Our target is neuropilin-1 from the Pacific oyster, Crassostrea gigas, and the stretch we work with may be only one domain of it. In vertebrates, neuropilin-1 is a cell-surface co-receptor for semaphorins and VEGF. Here is the target: MYMPESGIFLSRSYCLTFYYHMWGSNMGDLMIFTQNGTQSAVEKWSTSGDQGDVWIEVPGIDLKLDPQTKILITARKYNGDAGDIAVDLIELWPYPC

The binder is an antibody Fv of two chains, VH and VL, each numbered sequentially from its first residue. This is the first parent sequence: VH: EVQLVESGGGLIQPGGSLRLSCAASGFTITYKWMSWVRQAPGKGLEWVSVINPKSKTYYADSVKGRFTISRDNSKNTLYLQMSSLRAEDTAVYYCARERRAAFDYWGQGTMVTVSS VL: DIQMTQSPFTLSASVGDRVTITCRASQSIYNYLNWYQQKPGKAPKLLIYAATKLQSGVPSRFSGSESGTDFTLTISSLQPEDFATYYCQQSLEIPPTFGQGTKVEIK

Predicted structure:
């Protein structure tokens, strides 16, 4: 779960950016979900598989958030091993991309 | 090391046009929040324009319709095209990167003087 | 637009003094408030982001606080290199807006 600098999400559109590294023969998925309370999570962005030995910058993800919504960053592998997926420089602006 | 270097300032007559450049090094400007901020001599800071990660652009009311922000990702360079310049546009123009909703790096600025 | 009102506009102080500068927002901006230092002929430098968080490389004598729409920058023991102009800036909304600045001068 990712938290804003203010400690709460306002009811508005935010811009999420980050870098990811997904390299290796057994890569799976990297996904961004939002989840309101205990409801089912909604996928907002994903990427899959070997992306090369390089940090890749995400070109802004628009997220409609409110105080009951949380951001879930989820890594998944085919065999359930989550070893080789990394994210960095996660930033959130209180206005849309 | 992050650096921003502005250029293209100078003396121009009212109604003239000028293009400012900001060369970035130590990071890529692709998908970044990049702004121009200006400061008239002896005055405070005034935000001018921003280009966001999806290349949407926003402008201060005082420059809207006259100034255009853009970037060339292959040259890692931010631009401000200024037209219909007025005396009140006289200022040092800074480019700035936004991180964590703050301007964390600024160039040293380039002076634009609009005078007869 | 969100207006930022700084006080005082000018402040005279001696080395070693505790200096306090205030900034008021015209509406709630939560912690989307930044502080910058600017010396004559130089670009602004970020000191504080998110109202209270110290930017990397900034001395620990600088601190920020918030109470409602009032924000404070404090220099616990003023040093010779701290004579400069200080600006607050809100980053909740576009257009981002700055206070008019507080010039800290040697007494």
């Amino acid at each position: 779960m990712y938290m804003p600098e203010s400690g709460i999400f306002l009811s508005r559109s935010y811009c999420l950016t980050f870098y990811y590294h997904m390299w290796g023969s057994n890569m799976g998925d990297l996904m961004i979900f939002t989840q309101n309370g205990t409801q089912s999570a909604v996928e907002k962005w994903s990427t899959s598989g070997d992306q090369g030995d390089v940090w890749i910058e995400v070109p802004g993800i628009d997220l409609k958030l409110d105080p009951q919504t949380k951001i879930l960053i989820t890594a998944r592998k085919y065999n359930g091993d989550a070893g080789d997926i990394a994210v960095d420089l996660i930033e959130l602006w209180p206005y849309p991309c | 090391e992050v650096q921003l270097v502005e250029s293209g300032g100078g003396l121009i007559q009212p109604g003239g046009s000028l293009r400012l450049s900001c060369a970035a090094s130590g990071f890529t400007i692709t998908y970044k929040w990049m702004s121009w901020v200006r400061q008239a001599p002896g005055k405070g800071l005034e935000w001018v324009s921003v280009i966001n990660p999806k290349s949407k652009t926003y402008y201060a009311d005082s420059v809207k319709g006259r100034f255009t922000i853009s970037r060339d990702n292959s040259k890692n360079t931010l631009y401000l095209q200024m037209s219909s310049l007025r005396a009140e546009d006289t200022a040092v123009y800074y480019c700035a990167r936004e991180r964590r909703a703050a301007f964390d790096y600024w160039g040293q600025g380039t002076m634009v003087t609009v005078s007869s | 637009d969100i207006q930022m009102t700084q006080s005082p506009f000018t402040l005279s102080a001696s080395v070693g003094d505790r200096v306090t500068i205030t900034c008021r927002a015209s509406q709630s901006i939560y912690n989307y408030l930044n502080w910058y230092q600017q010396k004559p002929g130089k670009a602004p430098k970020l000191l504080i982001y998110a109202a209270t968080k110290l930017q990397s490389g900034v001395p620990s004598r600088f601190s920020g606080s918030e109470s409602g729409t009032d924000f404070t920058l404090t220099i616990s023991s003023l040093q010779p290199e701290d004579f400069a102009t200080y600006y607050c800036q809100q980053s909740l909304e576009i257009p981002p807006t700055f206070g008019q600045g507080t010039k800290v001068e040697i007494k």

The site on the target is a mixture. Cys15, Tyr19, Trp93, Pro94, Tyr95 and Cys97 offer aromatic and greasy surface. Around them sit acidic residues, Glu57, Asp62 and Glu91, and one basic residue, Arg12. VH covers much of the greasy part and meets the acids with lysines and an arginine, while VL works around Arg12 and Pro94. Every structure and every ranking here is computed, not measured, and any of them may be mistaken.

The first design carries two mutations, VH p.Trp33Phe in CDR-H1 and VH p.Ala101Val in CDR-H3. It comes out ahead in the prediction, and both become part of the parent sequence. Phe33 rests on the target's Cys15, Trp93 and Tyr95, just as Trp33 does. Residue 101 changes more: Ala101 only grazes Trp93, while Val101 lies against Trp93, Pro94 and Tyr95. The larger greasy side chain probably suits that surface, though the two mutations are not separated.

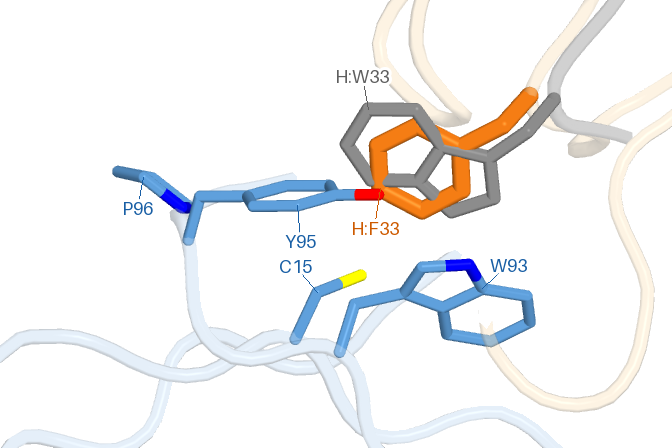
VH p.Trp33Phe beside the target's Cys15, Trp93, Tyr95 and Pro96, with the old side chain in gray, the new one in orange and the target in blue. In every panel, a dashed line is a polar contact in that particular model; the description keeps to bonds found in a majority of the models.

The next design pairs VH p.Asn52His in CDR-H2 with VL p.Tyr32Phe in CDR-L1. Predicted affinity is higher, and both mutations are carried forward. Asn52 hydrogen-bonds to the backbone of the target's Pro96 and Cys97. His52 keeps the bond to Pro96 and adds packing on Tyr95, perhaps because its aromatic ring offers more surface there. VL Phe32 stays on Pro94 and also touches Ser6. The credit is still shared.

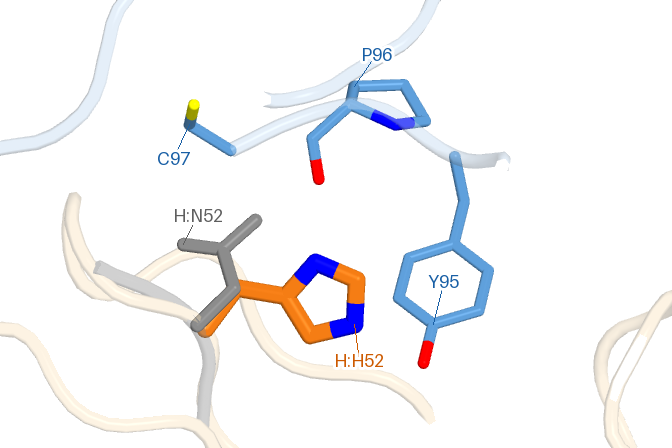
VH p.Asn52His near the target's Tyr95, Pro96 and Cys97.

Now come VH p.Lys56Tyr in CDR-H2 and VH p.Val101Asp in CDR-H3. This design falls far behind in the prediction, so the parent sequence stays. Lys56 has only a glancing contact with the target's Cys97, whereas Val101 packs on Trp93 and Pro94. With the mutations in place, the model finds no binding pose it trusts. A charged aspartate is likely a poor match for that greasy patch, but Tyr56 may share the blame.

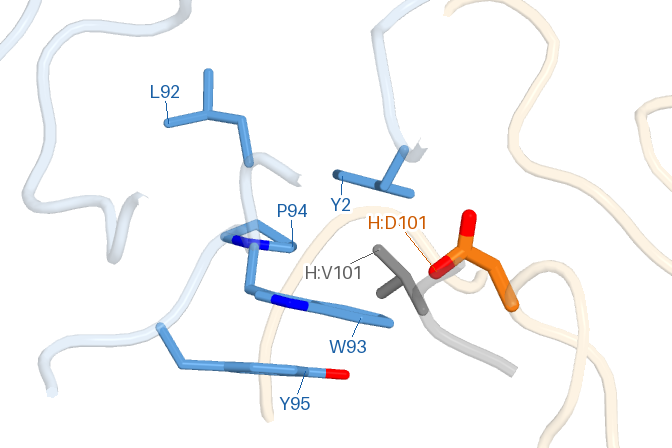
VH p.Val101Asp near the target's Trp93, Pro94 and Tyr95, with Tyr2 and Leu92 also drawn.

A single mutation follows, VL p.Phe32Tyr. Predicted affinity is essentially unchanged, and the parent sequence keeps Phe32. Tyr32 still packs on the target's Pro94 but loses Ser6, and neighboring VL Tyr30 lets go of Ile8. The added hydroxyl seems to matter little. This also teaches us something about the earlier pair: with Tyr32 back, His52 stands without its partner, which suggests that His52 brings most of that predicted gain.

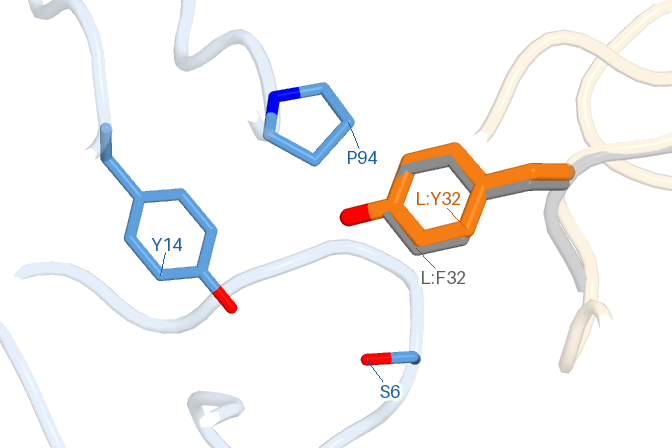
VL p.Phe32Tyr near the target's Ser6, Tyr14 and Pro94.

Next is VH p.Phe33Ala, alone. It comes out far behind in the prediction and is dropped. In the parent sequence, Phe33 packs on the target's Cys15, Trp93 and Tyr95. Alanine is probably too small to fill that space, and the model no longer offers a dependable pose.

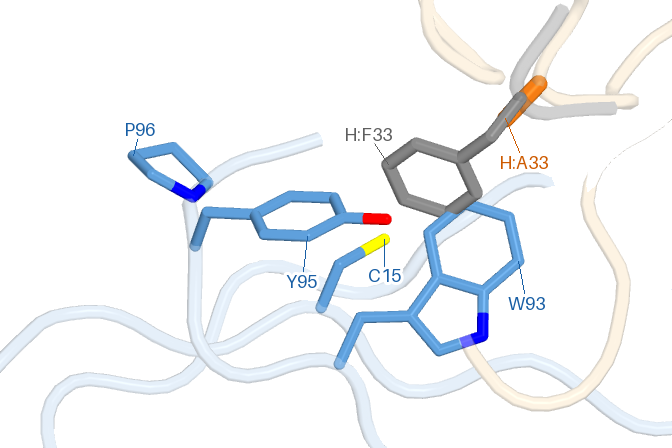
VH p.Phe33Ala facing the target's Cys15, Trp93, Tyr95 and Pro96.

Residue 33 changes again in a design with VH p.Phe33Trp and, in CDR-L3, VL p.Glu93Ala. Predicted affinity is much lower, and neither mutation is kept. Phe33 has the contacts we have just seen, and VL Glu93 forms a salt bridge with the target's Arg12. Alanine cannot make that bridge, which may contribute. Trp33 is also back in play, so the cause remains open, and the computed pose is too uncertain to read.

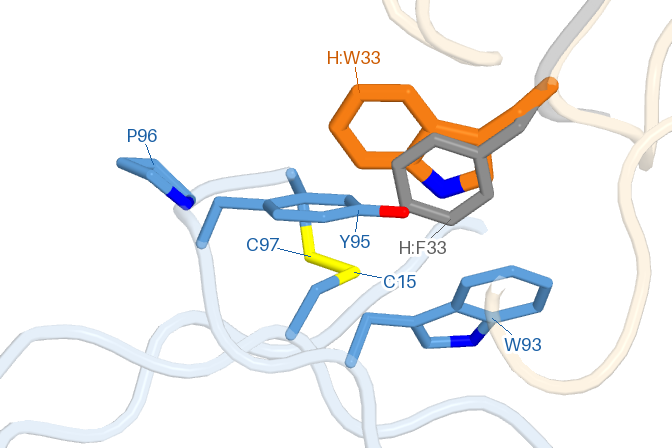
VH p.Phe33Trp, laid onto the earlier design's pose, with the target's Cys15, Trp93, Tyr95, Pro96 and Cys97.

Here we have VH p.Thr28Ser in CDR-H1 and VH p.Pro53Phe in CDR-H2. The design comes out far behind in the prediction, and the parent sequence stands. Thr28 merely brushes the target's Glu57, while Pro53 packs on Cys97. Phenylalanine is much bulkier than proline and may not fit there, although this pair cannot prove it. No reliable pose comes back.

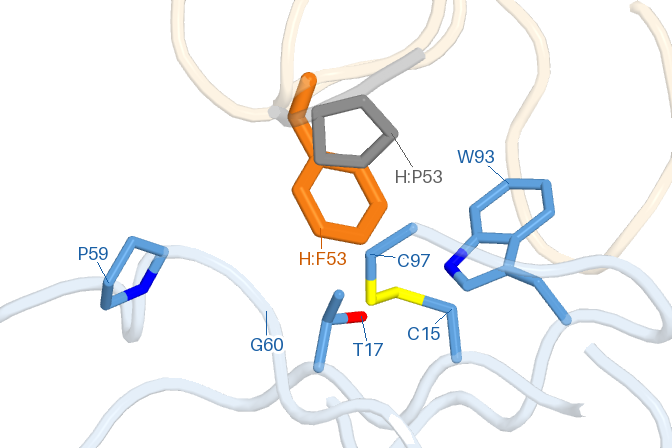
VH p.Pro53Phe near the target's Cys97, Cys15 and Pro59, with Thr17, Gly60 and Trp93 also drawn.

The next design has VH p.Tyr31Pro in CDR-H1 and VH p.Lys54Arg in CDR-H2. Predicted affinity is far lower, and both mutations are dropped. Tyr31 packs on the target's Glu57 and Pro59. Lys54 does several jobs: it forms a salt bridge with Asp62, hydrogen-bonds to the backbone of Gly60, and pairs backbone to backbone with Cys97. Arginine keeps the positive charge, so losing Tyr31's aromatic ring may matter more, but the two are not separated and the new pose is unreliable.

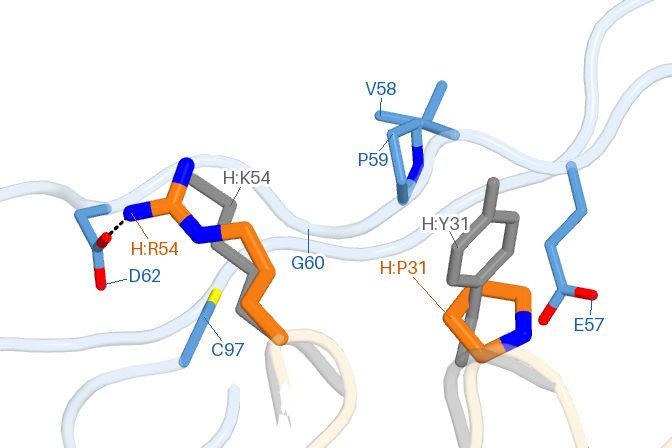
VH p.Tyr31Pro and VH p.Lys54Arg near the target's Glu57, Pro59, Gly60, Asp62 and Cys97, with Val58 also drawn.

We turn to CDR-L3 with VL p.Ser91Lys. The prediction puts it level with the parent sequence, which stays as it is. Ser91 lightly touches the target's Pro94 and Tyr95, and Lys91 gains a hydrogen bond to Tyr95. Meanwhile VL Tyr30 loses Ile8, and VL Asn31 loses its contacts with Glu5 and Ser6. The gain and the losses may simply offset each other.

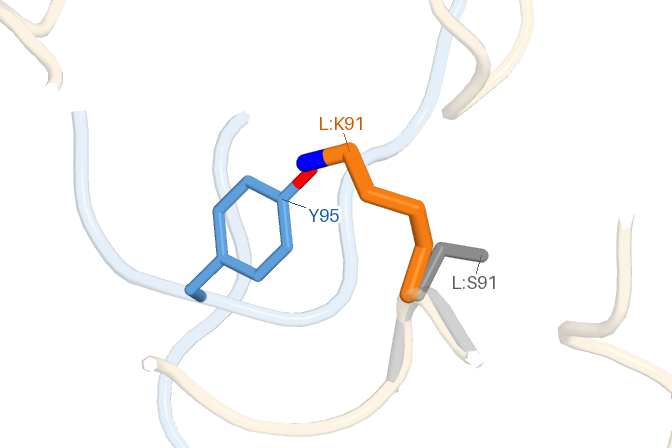
VL p.Ser91Lys beside the target's Tyr95.

Another pair is VH p.Lys54Leu with VL p.Phe32Trp. It falls far behind in the prediction, and neither mutation goes forward. Leucine has no charge to offer the target's Asp62, a likely handicap. On the VL side, Phe32 packs on Ser6 and Pro94, and a larger Trp32 could also disturb the fit. The model gives no trustworthy pose to decide between them.

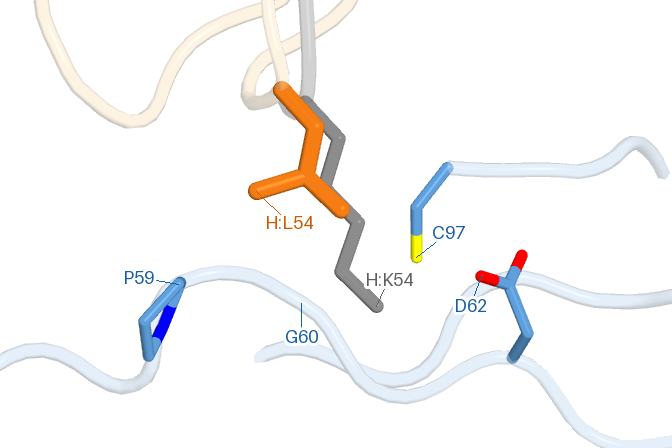
VH p.Lys54Leu, laid onto the earlier design's pose, near the target's Pro59, Gly60, Asp62 and Cys97.

VL p.Leu92Trp comes next, alone in CDR-L3. Predicted affinity is much lower, and Leu92 remains. Trp92 still packs on the target's Leu10, Arg12 and Pro94, but the backbone hydrogen bond from residue 92 to Arg12 is gone. Contacts from VL Tyr30 and Asn31 disappear too, yet VL p.Ser91Lys loses the same ones at little predicted cost. That points to the missing backbone bond, perhaps displaced by tryptophan's bulk.

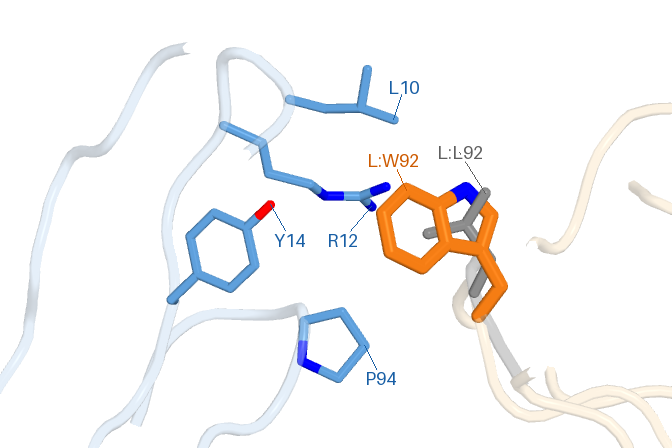
VL p.Leu92Trp near the target's Leu10, Arg12, Tyr14 and Pro94.

Back in CDR-H2, VH p.Lys54Asn stands by itself. It comes out far behind in the prediction, and the parent sequence keeps Lys54. Asparagine is shorter and uncharged, so it cannot form the salt bridge with the target's Asp62. This is the cleanest look at the position, because no second mutation clouds it, though again there is no dependable pose.

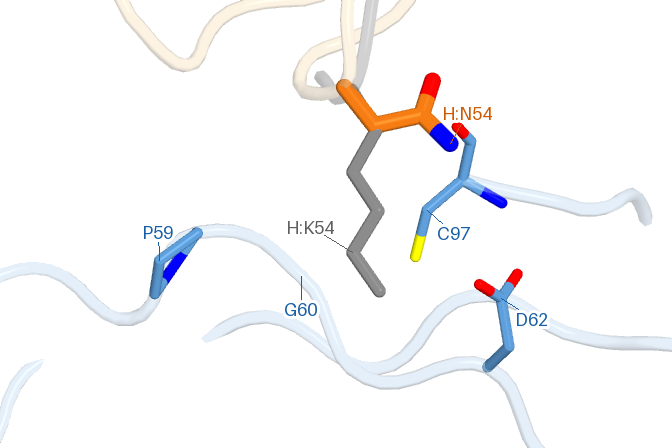
VH p.Lys54Asn, laid onto the earlier design's pose, near the target's Pro59, Gly60, Asp62 and Cys97.

The following design combines VH p.Phe33Val with VH p.Tyr58Leu in CDR-H2. Predicted affinity is far lower, and both are left behind. Val33 still reaches the target's Trp93 and Tyr95 but loses Cys15, as one might expect from a smaller side chain. Tyr58 only skims Pro96, and Leu58 has no lasting contact. VH Pro53 picks up Cys15 and Thr17, while VL Leu92 loses its packing on Arg12 and Pro94. The effects of the two mutations cannot be told apart.

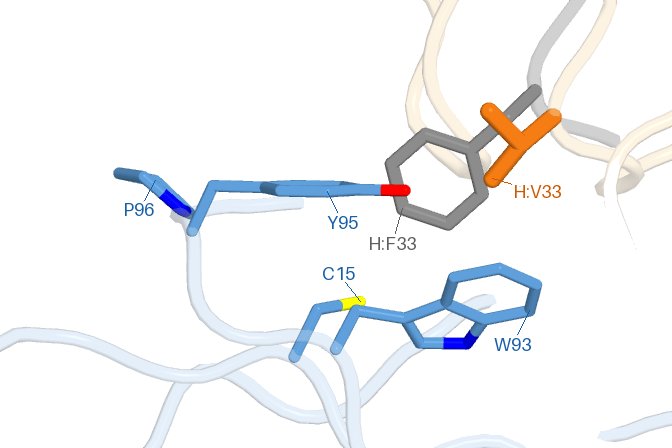
VH p.Phe33Val near the target's Cys15, Trp93, Tyr95 and Pro96.

Now VH p.Arg99Trp in CDR-H3 joins VL p.Phe32Leu in CDR-L1. The design comes out far behind in the prediction, and the parent sequence stays. Arg99 forms a salt bridge with the target's Glu91, which an uncharged tryptophan cannot replace. That is a plausible reason, but Leu32 also removes an aromatic ring beside Ser6 and Pro94, and the resulting pose is not secure.

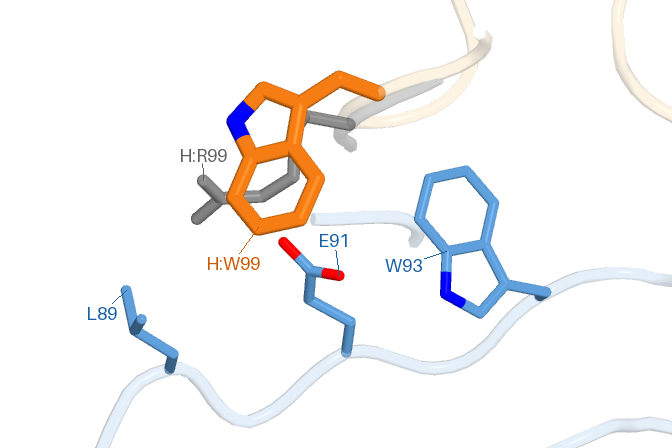
VH p.Arg99Trp near the target's Leu89, Glu91 and Trp93.

VH p.Pro53Trp is tested on its own. Predicted affinity is far lower, and Pro53 stays. This proline packs on the target's Cys97, and tryptophan is probably too large for the space. The result agrees with that of Phe53, this time without a partner mutation, although the model cannot place the variant with confidence.

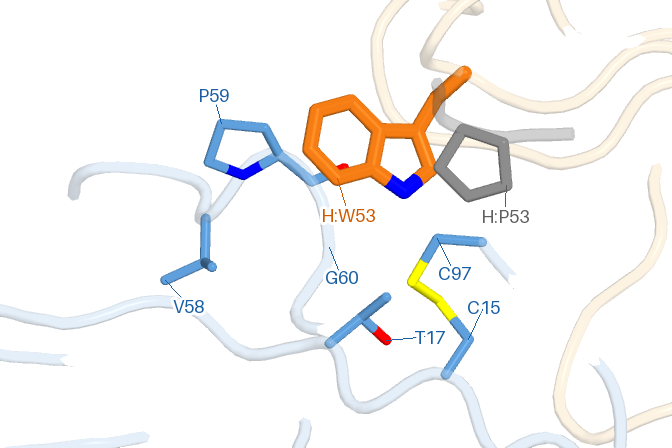
VH p.Pro53Trp, laid onto the earlier design's pose, near the target's Cys15, Thr17, Pro59, Gly60 and Cys97, with Val58 also drawn.

Two familiar positions change together in VH p.Phe33Leu and VH p.Lys54Arg. The design lands far behind in the prediction, and neither mutation is retained. Leucine is greasy but not aromatic, which may weaken the match to the target's Trp93 and Tyr95. Arginine keeps the charge facing Asp62, yet both times it appears it has a partner, so its own effect is unknown. The pose is once more unreliable.

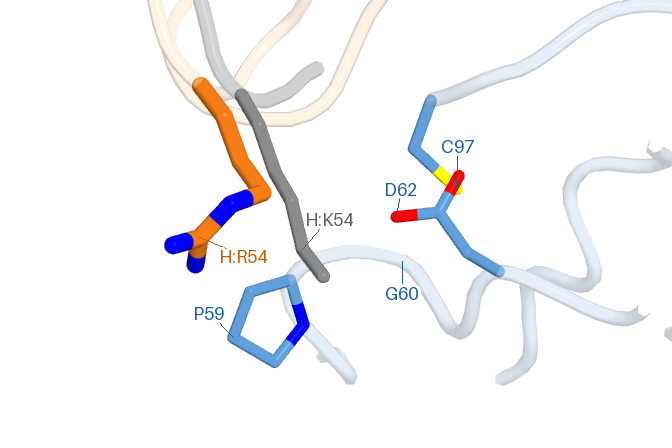
VH p.Lys54Arg, laid onto the earlier design's pose, near the target's Pro59, Gly60, Asp62 and Cys97.

In CDR-H3, the single mutation is VH p.Glu98Leu. It comes out ahead in the prediction, and Leu98 enters the parent sequence. Glu98 hydrogen-bonds to the target's Tyr95. Leu98 gives that up and packs on Trp93 instead. An uncharged, greasy side chain probably sits more comfortably against that aromatic surface.

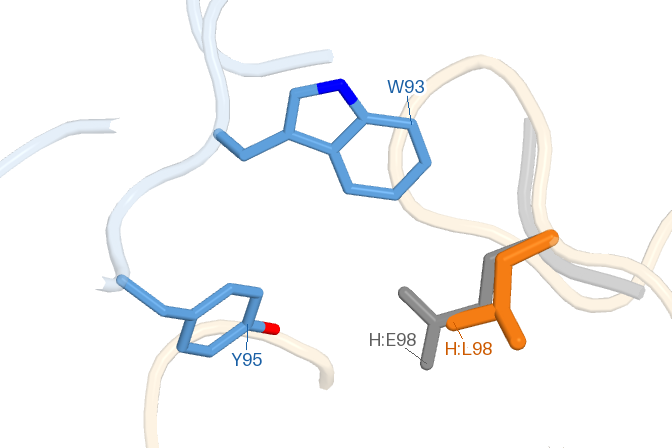
VH p.Glu98Leu between the target's Trp93 and Tyr95.

The last design brings VH p.Phe33Trp together with VH p.Val101Pro. It falls far behind in the prediction, and the parent sequence stays. Trp33 keeps Phe33's contacts with the target's Cys15, Trp93 and Tyr95. Pro101 exchanges Pro94 for Tyr95 while holding on to Trp93, and VH Arg99 even gains packing on Glu91. These contacts do not explain so large a predicted drop.

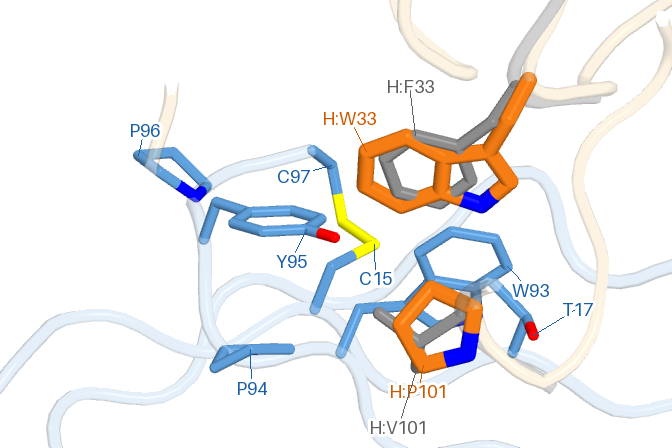
VH p.Phe33Trp and VH p.Val101Pro near the target's Trp93, Pro94, Tyr95 and Cys15, with Thr17, Pro96 and Cys97 also drawn.

The best design overall is therefore the parent sequence with Leu98 added. It differs from the start by Phe33, His52, Leu98 and Val101 in VH and Phe32 in VL, and its predicted affinity is far higher. Here it is in full: VH: EVQLVESGGGLIQPGGSLRLSCAASGFTITYKFMSWVRQAPGKGLEWVSVIHPKSKTYYADSVKGRFTISRDNSKNTLYLQMSSLRAEDTAVYYCARLRRVAFDYWGQGTMVTVSS VL: DIQMTQSPFTLSASVGDRVTITCRASQSIYNFLNWYQQKPGKAPKLLIYAATKLQSGVPSRFSGSESGTDFTLTISSLQPEDFATYYCQQSLEIPPTFGQGTKVEIK

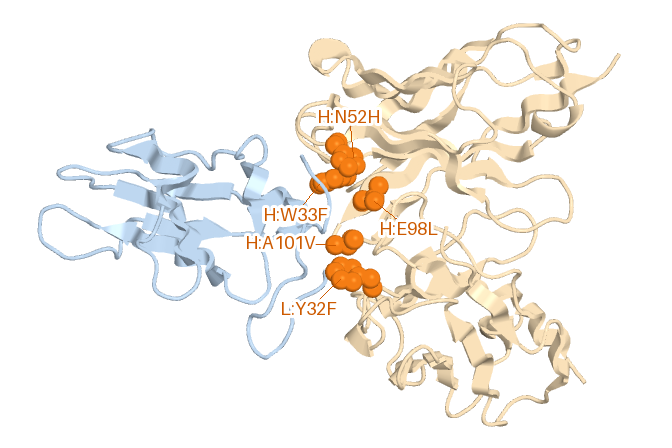
The whole final complex, with the target in pale blue, the binder in pale orange and the side chains that differ from the start as orange spheres.

So what does this target want from a binder? Around Trp93, Pro94 and Tyr95, the predictions favor greasy side chains from VH: Phe33, Leu98 and Val101. At 33, alanine alone is clearly disfavored. Valine, leucine and tryptophan fail only in company, and tryptophan is workable in the starting design. Leu98 earns its place by itself, while the case against aspartate or proline at 101 remains tied to partner mutations.

In CDR-H2, the predictions favor His52 against Tyr95 and Cys97, a compact Pro53 and a positively charged Lys54 facing Asp62. Tryptophan at 53 and asparagine at 54 are disfavored on their own, while arginine at 54 is never tested alone. VH Arg99 opposite Glu91 makes sense by charge, but its only replacement comes with a second mutation.

On VL, the predictions favor leucine over tryptophan at 92, where the backbone bond to Arg12 appears worth protecting. Phenylalanine and tyrosine serve about equally well at 32, and 91 tolerates lysine. Glu93 opposite Arg12 looks useful, though that too awaits a clean test. In short, the predictions favor greasy side chains on the aromatic patch and positive charge facing the acids, and they warn against bulk where the fit is close.